The target is an acyl-CoA thioesterase from Deinococcus: MTPPLAALDFSGAHWCDIQLRFSDTDQMGHINNAAYAVFLESARLALTASVGLSGLKVVLARLELDYRREVKLGQQVQVATVVTGLGGSSWSYASRILADGEVALEARSVQVQVGPDMRPRPLSESTRTALSTYLARELTGAAP

The starting design is an 88-residue minibinder: MSAAQRRVLAIARLFVAALRGFLAALRRLGFAQPRDADGNPALVQEIRVRLEEAGRRFVARVDLYADGSYRVVSLTDRPFTDEERRAR

The site centres on a target strand, A61 to Y67, which pairs with the binder's first strand. The binder's first helix lies against a target helix around N33, and a binder loop meets the target loop from G115 to M118. All structures and outcomes described here are model predictions, not experimental results. Each round makes substitutions in the current lead, initially the starting design, and only those that improve it are carried forward.

Once R48V is introduced into the first strand in round 1, the predicted interaction strengthens greatly. Both residues hydrogen-bond to the backbone of target L63 and L65 and rest against E64, but arginine places a positive charge near target R62. Valine probably relieves that repulsion while suiting a strand conformation. This variant becomes the current lead.

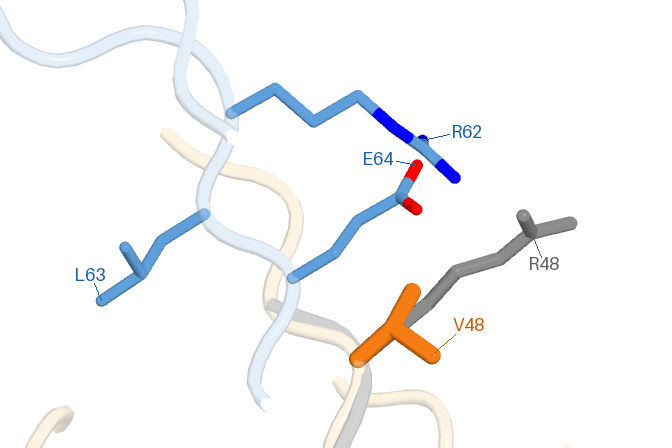
R48V beside target R62, L63 and E64, with the old side chain gray, the new one orange and target residues blue. Dashes in these pictures mark polar contacts in a single prediction; the description keeps to bonds found in a majority of the models.

In round 2, the computed effect of E46Q on binding is neutral. This strand position keeps its backbone pairing with target A61 and L63, while its salt bridge to target R62 becomes a hydrogen bond. The negative charge appears dispensable.

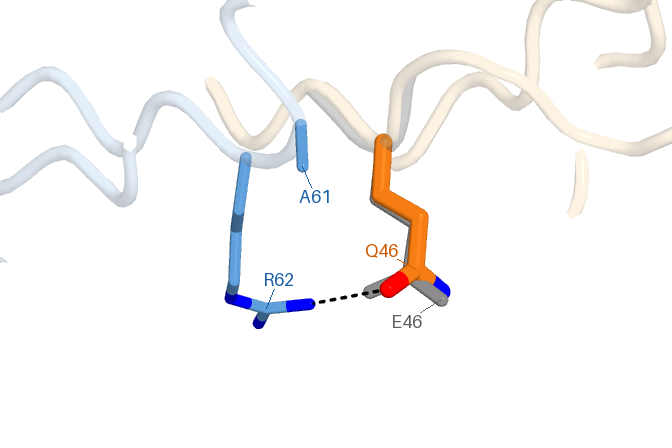
E46Q with target A61 and R62.

Were the binder to take on F31N, as in round 3, the expected result would be a large loss of binding. The loop phenylalanine lies against target G115, P116 and M118, whereas the smaller, polar asparagine only grazes P116. Binder A32 also loses its contacts with target P116 and D117, suggesting that the ring anchors the surrounding loop.

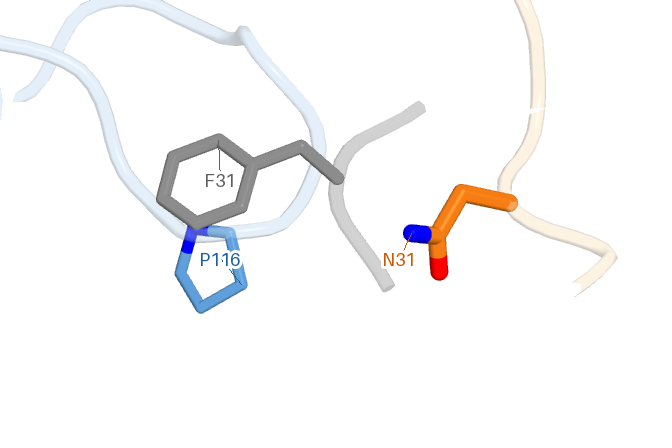
F31N near target P116, with the old binder laid onto the new pose.

Once F15I/A32D is introduced in round 4, the modelled interaction persists essentially unaltered. In the helix, isoleucine retains contact with target A37 and L65 but not L63. In the loop, aspartate preserves the backbone hydrogen bond to target P116 and the contact with D117.

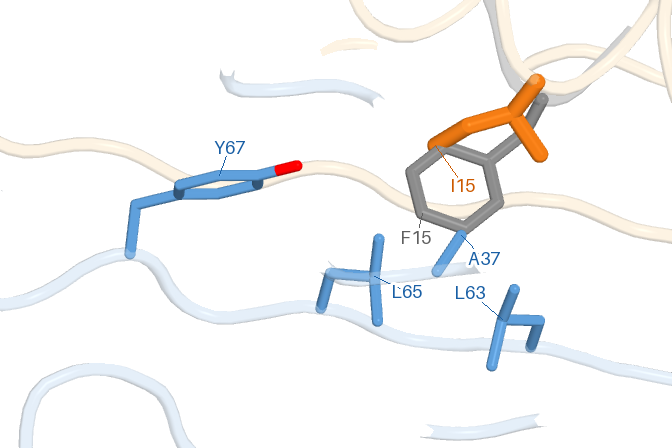
F15I among target A37, L63, L65 and Y67.

The predicted effect of F22I/V49M in round 5 is detrimental. Helix position 22 makes only marginal contact before and after, and strand position 49 still meets target Y67. Some contacts are even gained elsewhere, so the contacts do not explain the loss, and neither substitution can be singled out.

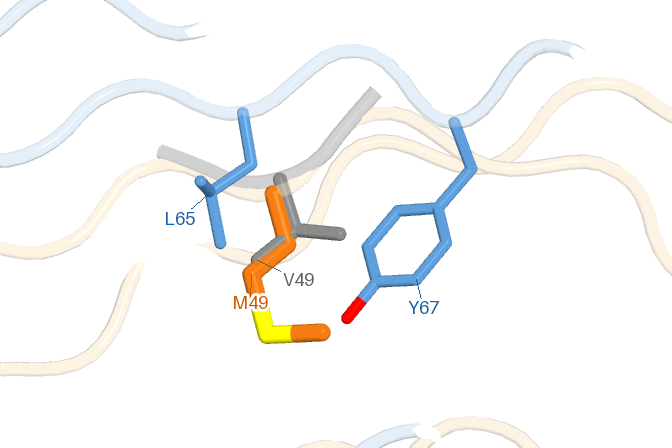
V49M beside target L65 and Y67.

Were the binder to adopt F22Y/R57Y, as in round 6, predicted binding would hardly change. Binder Y22 gains a hydrogen bond to the backbone of target V58, while position 57, in the second strand, gives up a salt bridge to target D66. The two changes may offset each other, or each may matter little.

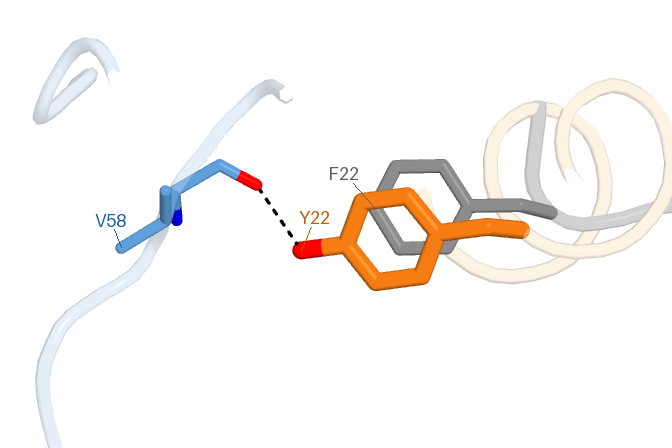
F22Y with target V58.

Once F15K/E46R is introduced in round 7, the predicted interaction weakens sharply, and the binder can no longer be placed reliably. Lysine would bring charge among the nonpolar target residues A37, L63 and L65, and arginine would turn the attraction to target R62 into repulsion. Either could be responsible.

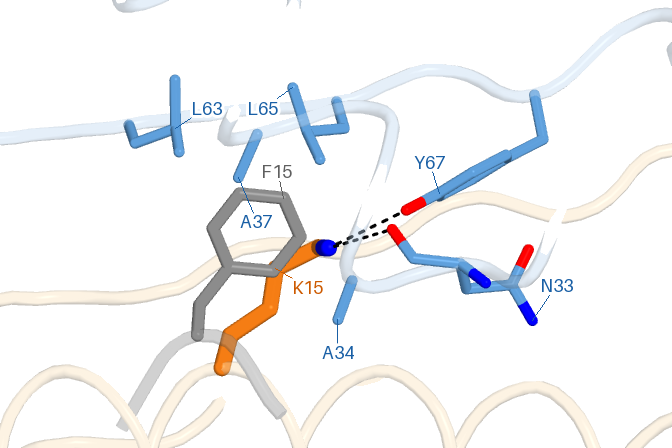
F15K with target N33, A34, A37, L63, L65 and Y67.

In round 8, the effect of F31I/R50F on modelled binding is strongly detrimental. Isoleucine makes no lasting contact with the target loop, and binder L26 and A32 lose their hold there too. Binder F50 keeps the strand pairing but forfeits salt bridges to target E64 and D66. The loop disruption resembles that of F31N, although the lost charge may also contribute.

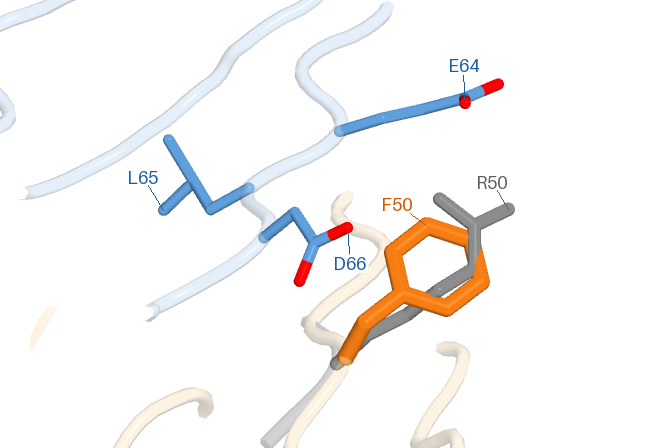
R50F opposite target E64, L65 and D66.

Were the binder to take on I11N, as in round 9, a large loss of binding would be expected. This helix isoleucine contacts target N33 and Y67, while asparagine hydrogen-bonds to N33 and loses Y67. The polar bond apparently cannot replace nonpolar packing against the ring.

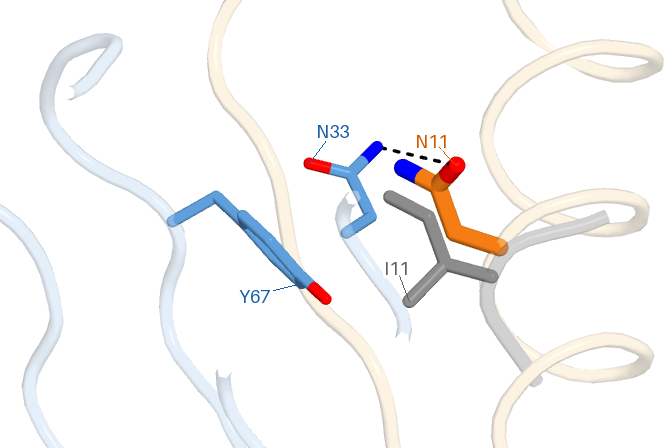
I11N with target N33 and Y67.

Once F15V is introduced in round 10, the computed interaction strengthens, and the current lead acquires the substitution. Phenylalanine reaches target A37, L63 and L65, and valine only L65. Reduced contact does not itself explain a gain, but a smaller nonpolar side chain may let the helix settle more comfortably.

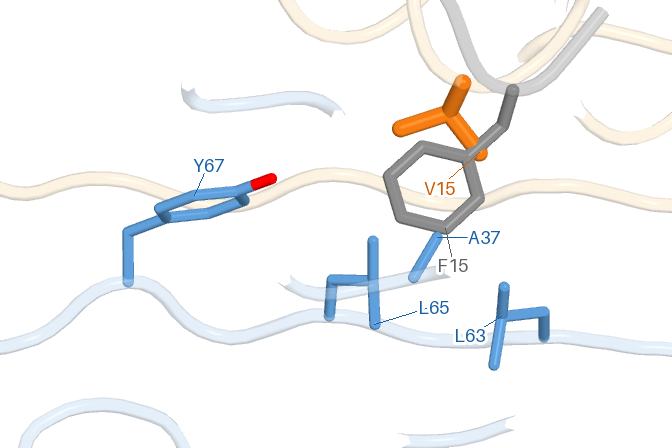
F15V among target A37, L63, L65 and Y67.

The predicted effect of I47V/E52W in round 11 is neutral. Strand position 47 remains at the fringe of target L63. Tryptophan removes a like charge near target D66, hydrogen-bonds to that residue and lies against both it and target R68. Binder V15 meanwhile loses contact with target L65, which may offset any benefit.

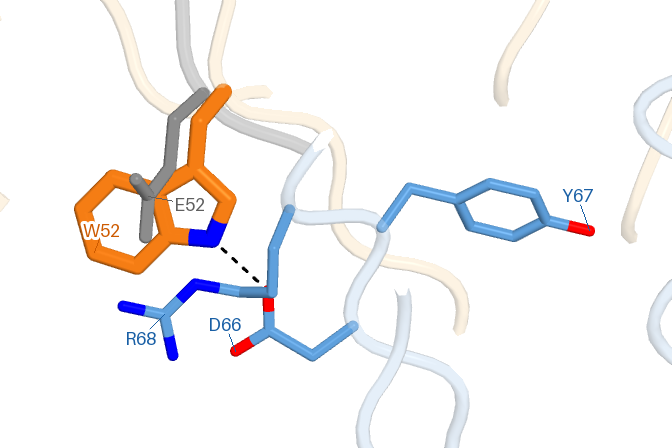
E52W beside target D66, Y67 and R68.

Were the binder to adopt E52P, as in round 12, predicted binding would fall steeply. Although the charge near target D66 disappears, no dependable arrangement of the complex emerges. Proline lacks an amide hydrogen and restricts the backbone, so it probably distorts the pairing strand.

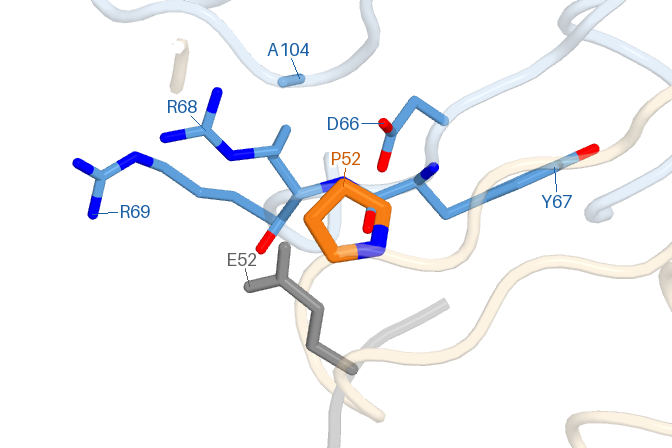
E52P laid onto the earlier design's pose, near target D66, Y67, R68, R69 and A104.

Once I47M is introduced in round 13, the modelled interaction weakens greatly. Both side chains only brush target L63, so the contacts offer no explanation. A beta-branched residue may be needed to support the binder's own strand, which would fit the tolerance of valine in round 11.

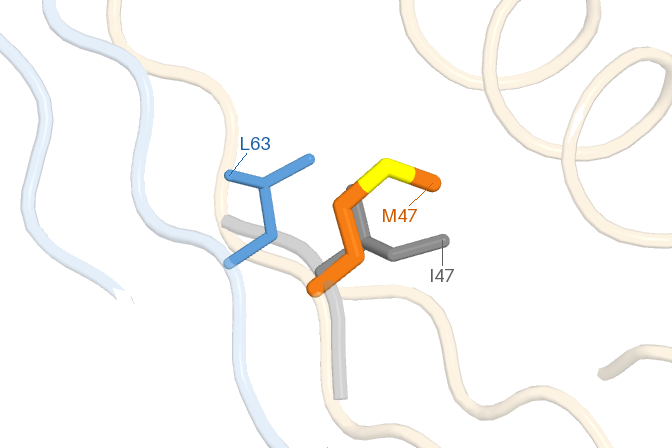
I47M near target L63.

In round 14, the computed effect of F22R/E52Y is favorable, and both substitutions enter the current lead. Arginine replaces glancing contacts with packing and a salt bridge to target E41. Tyrosine exchanges likely repulsion from target D66 for a hydrogen bond and rests against target D66 and R68. Both changes suit their surroundings, but their contributions cannot be separated.

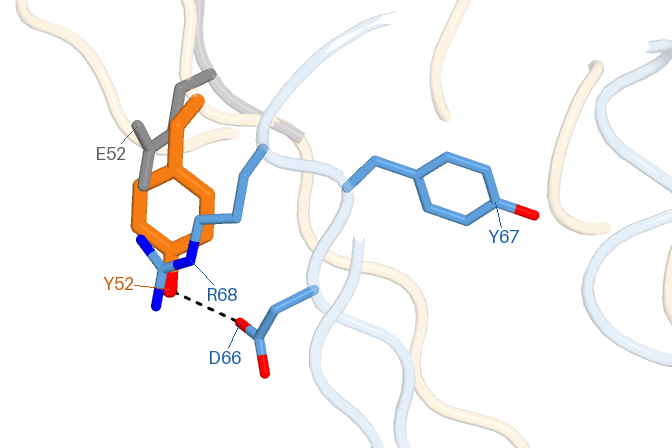
E52Y beside target D66, Y67 and R68.

Were the binder to take on L14D/A18V, as in round 15, the result would be an improvement in predicted binding. Aspartate keeps leucine's contact with target A34 and adds a hydrogen bond to N33. Valine reaches target A34 and V38, where alanine makes no consistent contact. Together they appear to improve the fit between the helices, and both are carried forward.

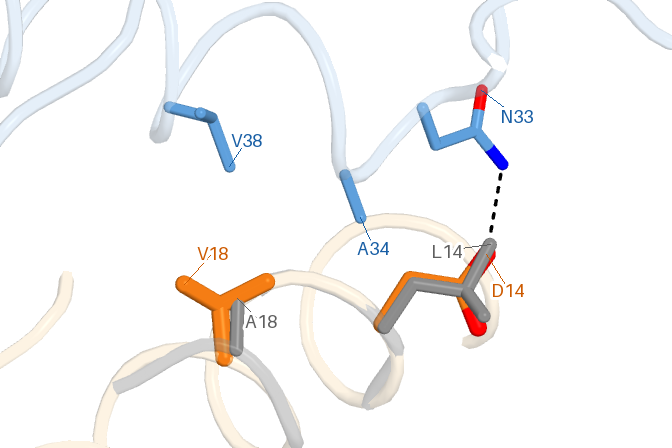
L14D/A18V with target N33, A34 and V38.

Once Q45M/E46Q is introduced in round 16, the predicted interaction stays much the same. Methionine loses a hydrogen bond to the backbone of target L60 but extends its packing to A61. Glutamine again replaces the salt bridge to target R62 with a hydrogen bond.

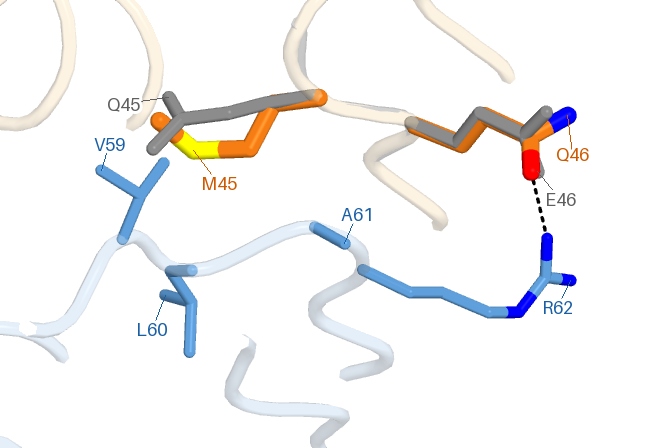
Q45M/E46Q along target V59, L60, A61 and R62.

The modelled effect of E46Y/Y52F in round 17 is neutral. The salt bridge to target R62 and the hydrogen bond to target D66 both disappear, while backbone pairing at binder position 46 and ring packing at 52 remain. These retained features may matter more than the polar side-chain bonds.

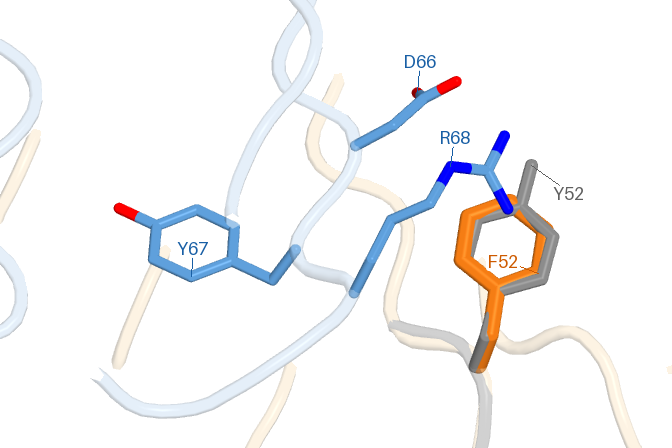
Y52F beside target D66, Y67 and R68.

Were the binder to adopt V15F/R22N, as in round 18, a loss of binding would be expected. Phenylalanine spreads from target L65 onto Y36, A37, L40, L63 and Y67, while asparagine offers target E41 a hydrogen bond in place of a salt bridge. The outcome agrees with the preference for valine in round 10, though R22N may share responsibility.

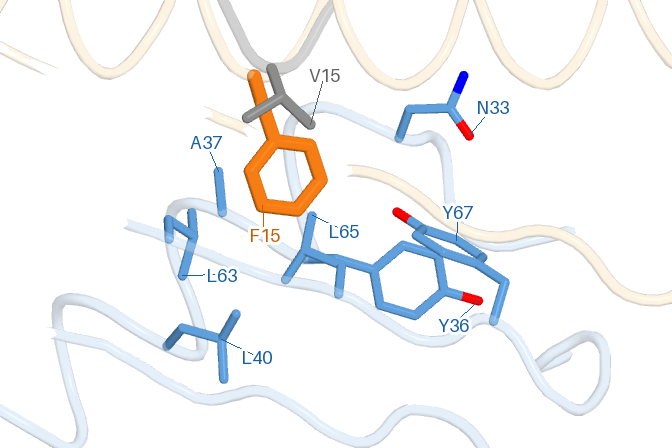
V15F among target N33, Y36, A37, L40, L63, L65 and Y67.

The best design overall, from round 15, carries L14D/F15V/A18V/F22R/R48V/E52Y and is predicted to bind far better than the start: MSAAQRRVLAIARDVVAVLRGRLAALRRLGFAQPRDADGNPALVQEIVVRLYEAGRRFVARVDLYADGSYRVVSLTDRPFTDEERRAR

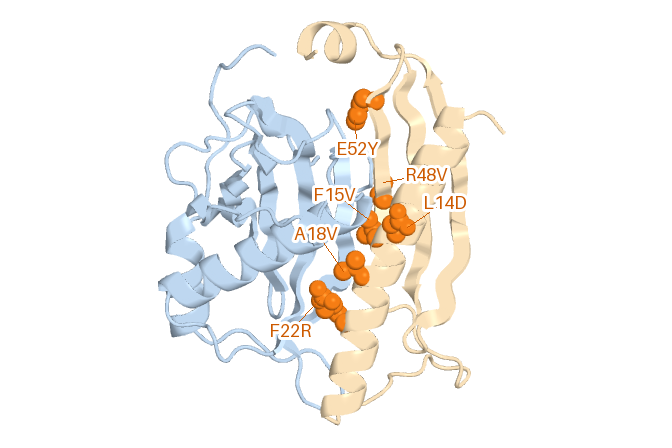
The final complex, with the target pale blue, the binder pale orange and side chains that differ from the start as orange spheres.

Against this target, the predictions favor a binder strand paired with target A61 to Y67, flanked by nonpolar anchors: binder I11 against target Y67, and binder F31 against the target loop around P116. Along the binder strand they favor valine at 48 and a beta-branched residue at 47. Paired substitutions also support arginine at 50, facing target E64 and D66, and an aromatic ring at 52, while positions 45 and 46 tolerate the uncharged replacements tried.

On the binder helix, the predictions prefer compact, nonpolar valine at 15 and, on evidence from pairs, aspartate at 14, valine at 18 and arginine at 22 opposite target E41. They disfavor small polar residues at the anchors, methionine at 47, proline at 52, arginine at 48 near target R62, and possibly positive charge at 15 or 46.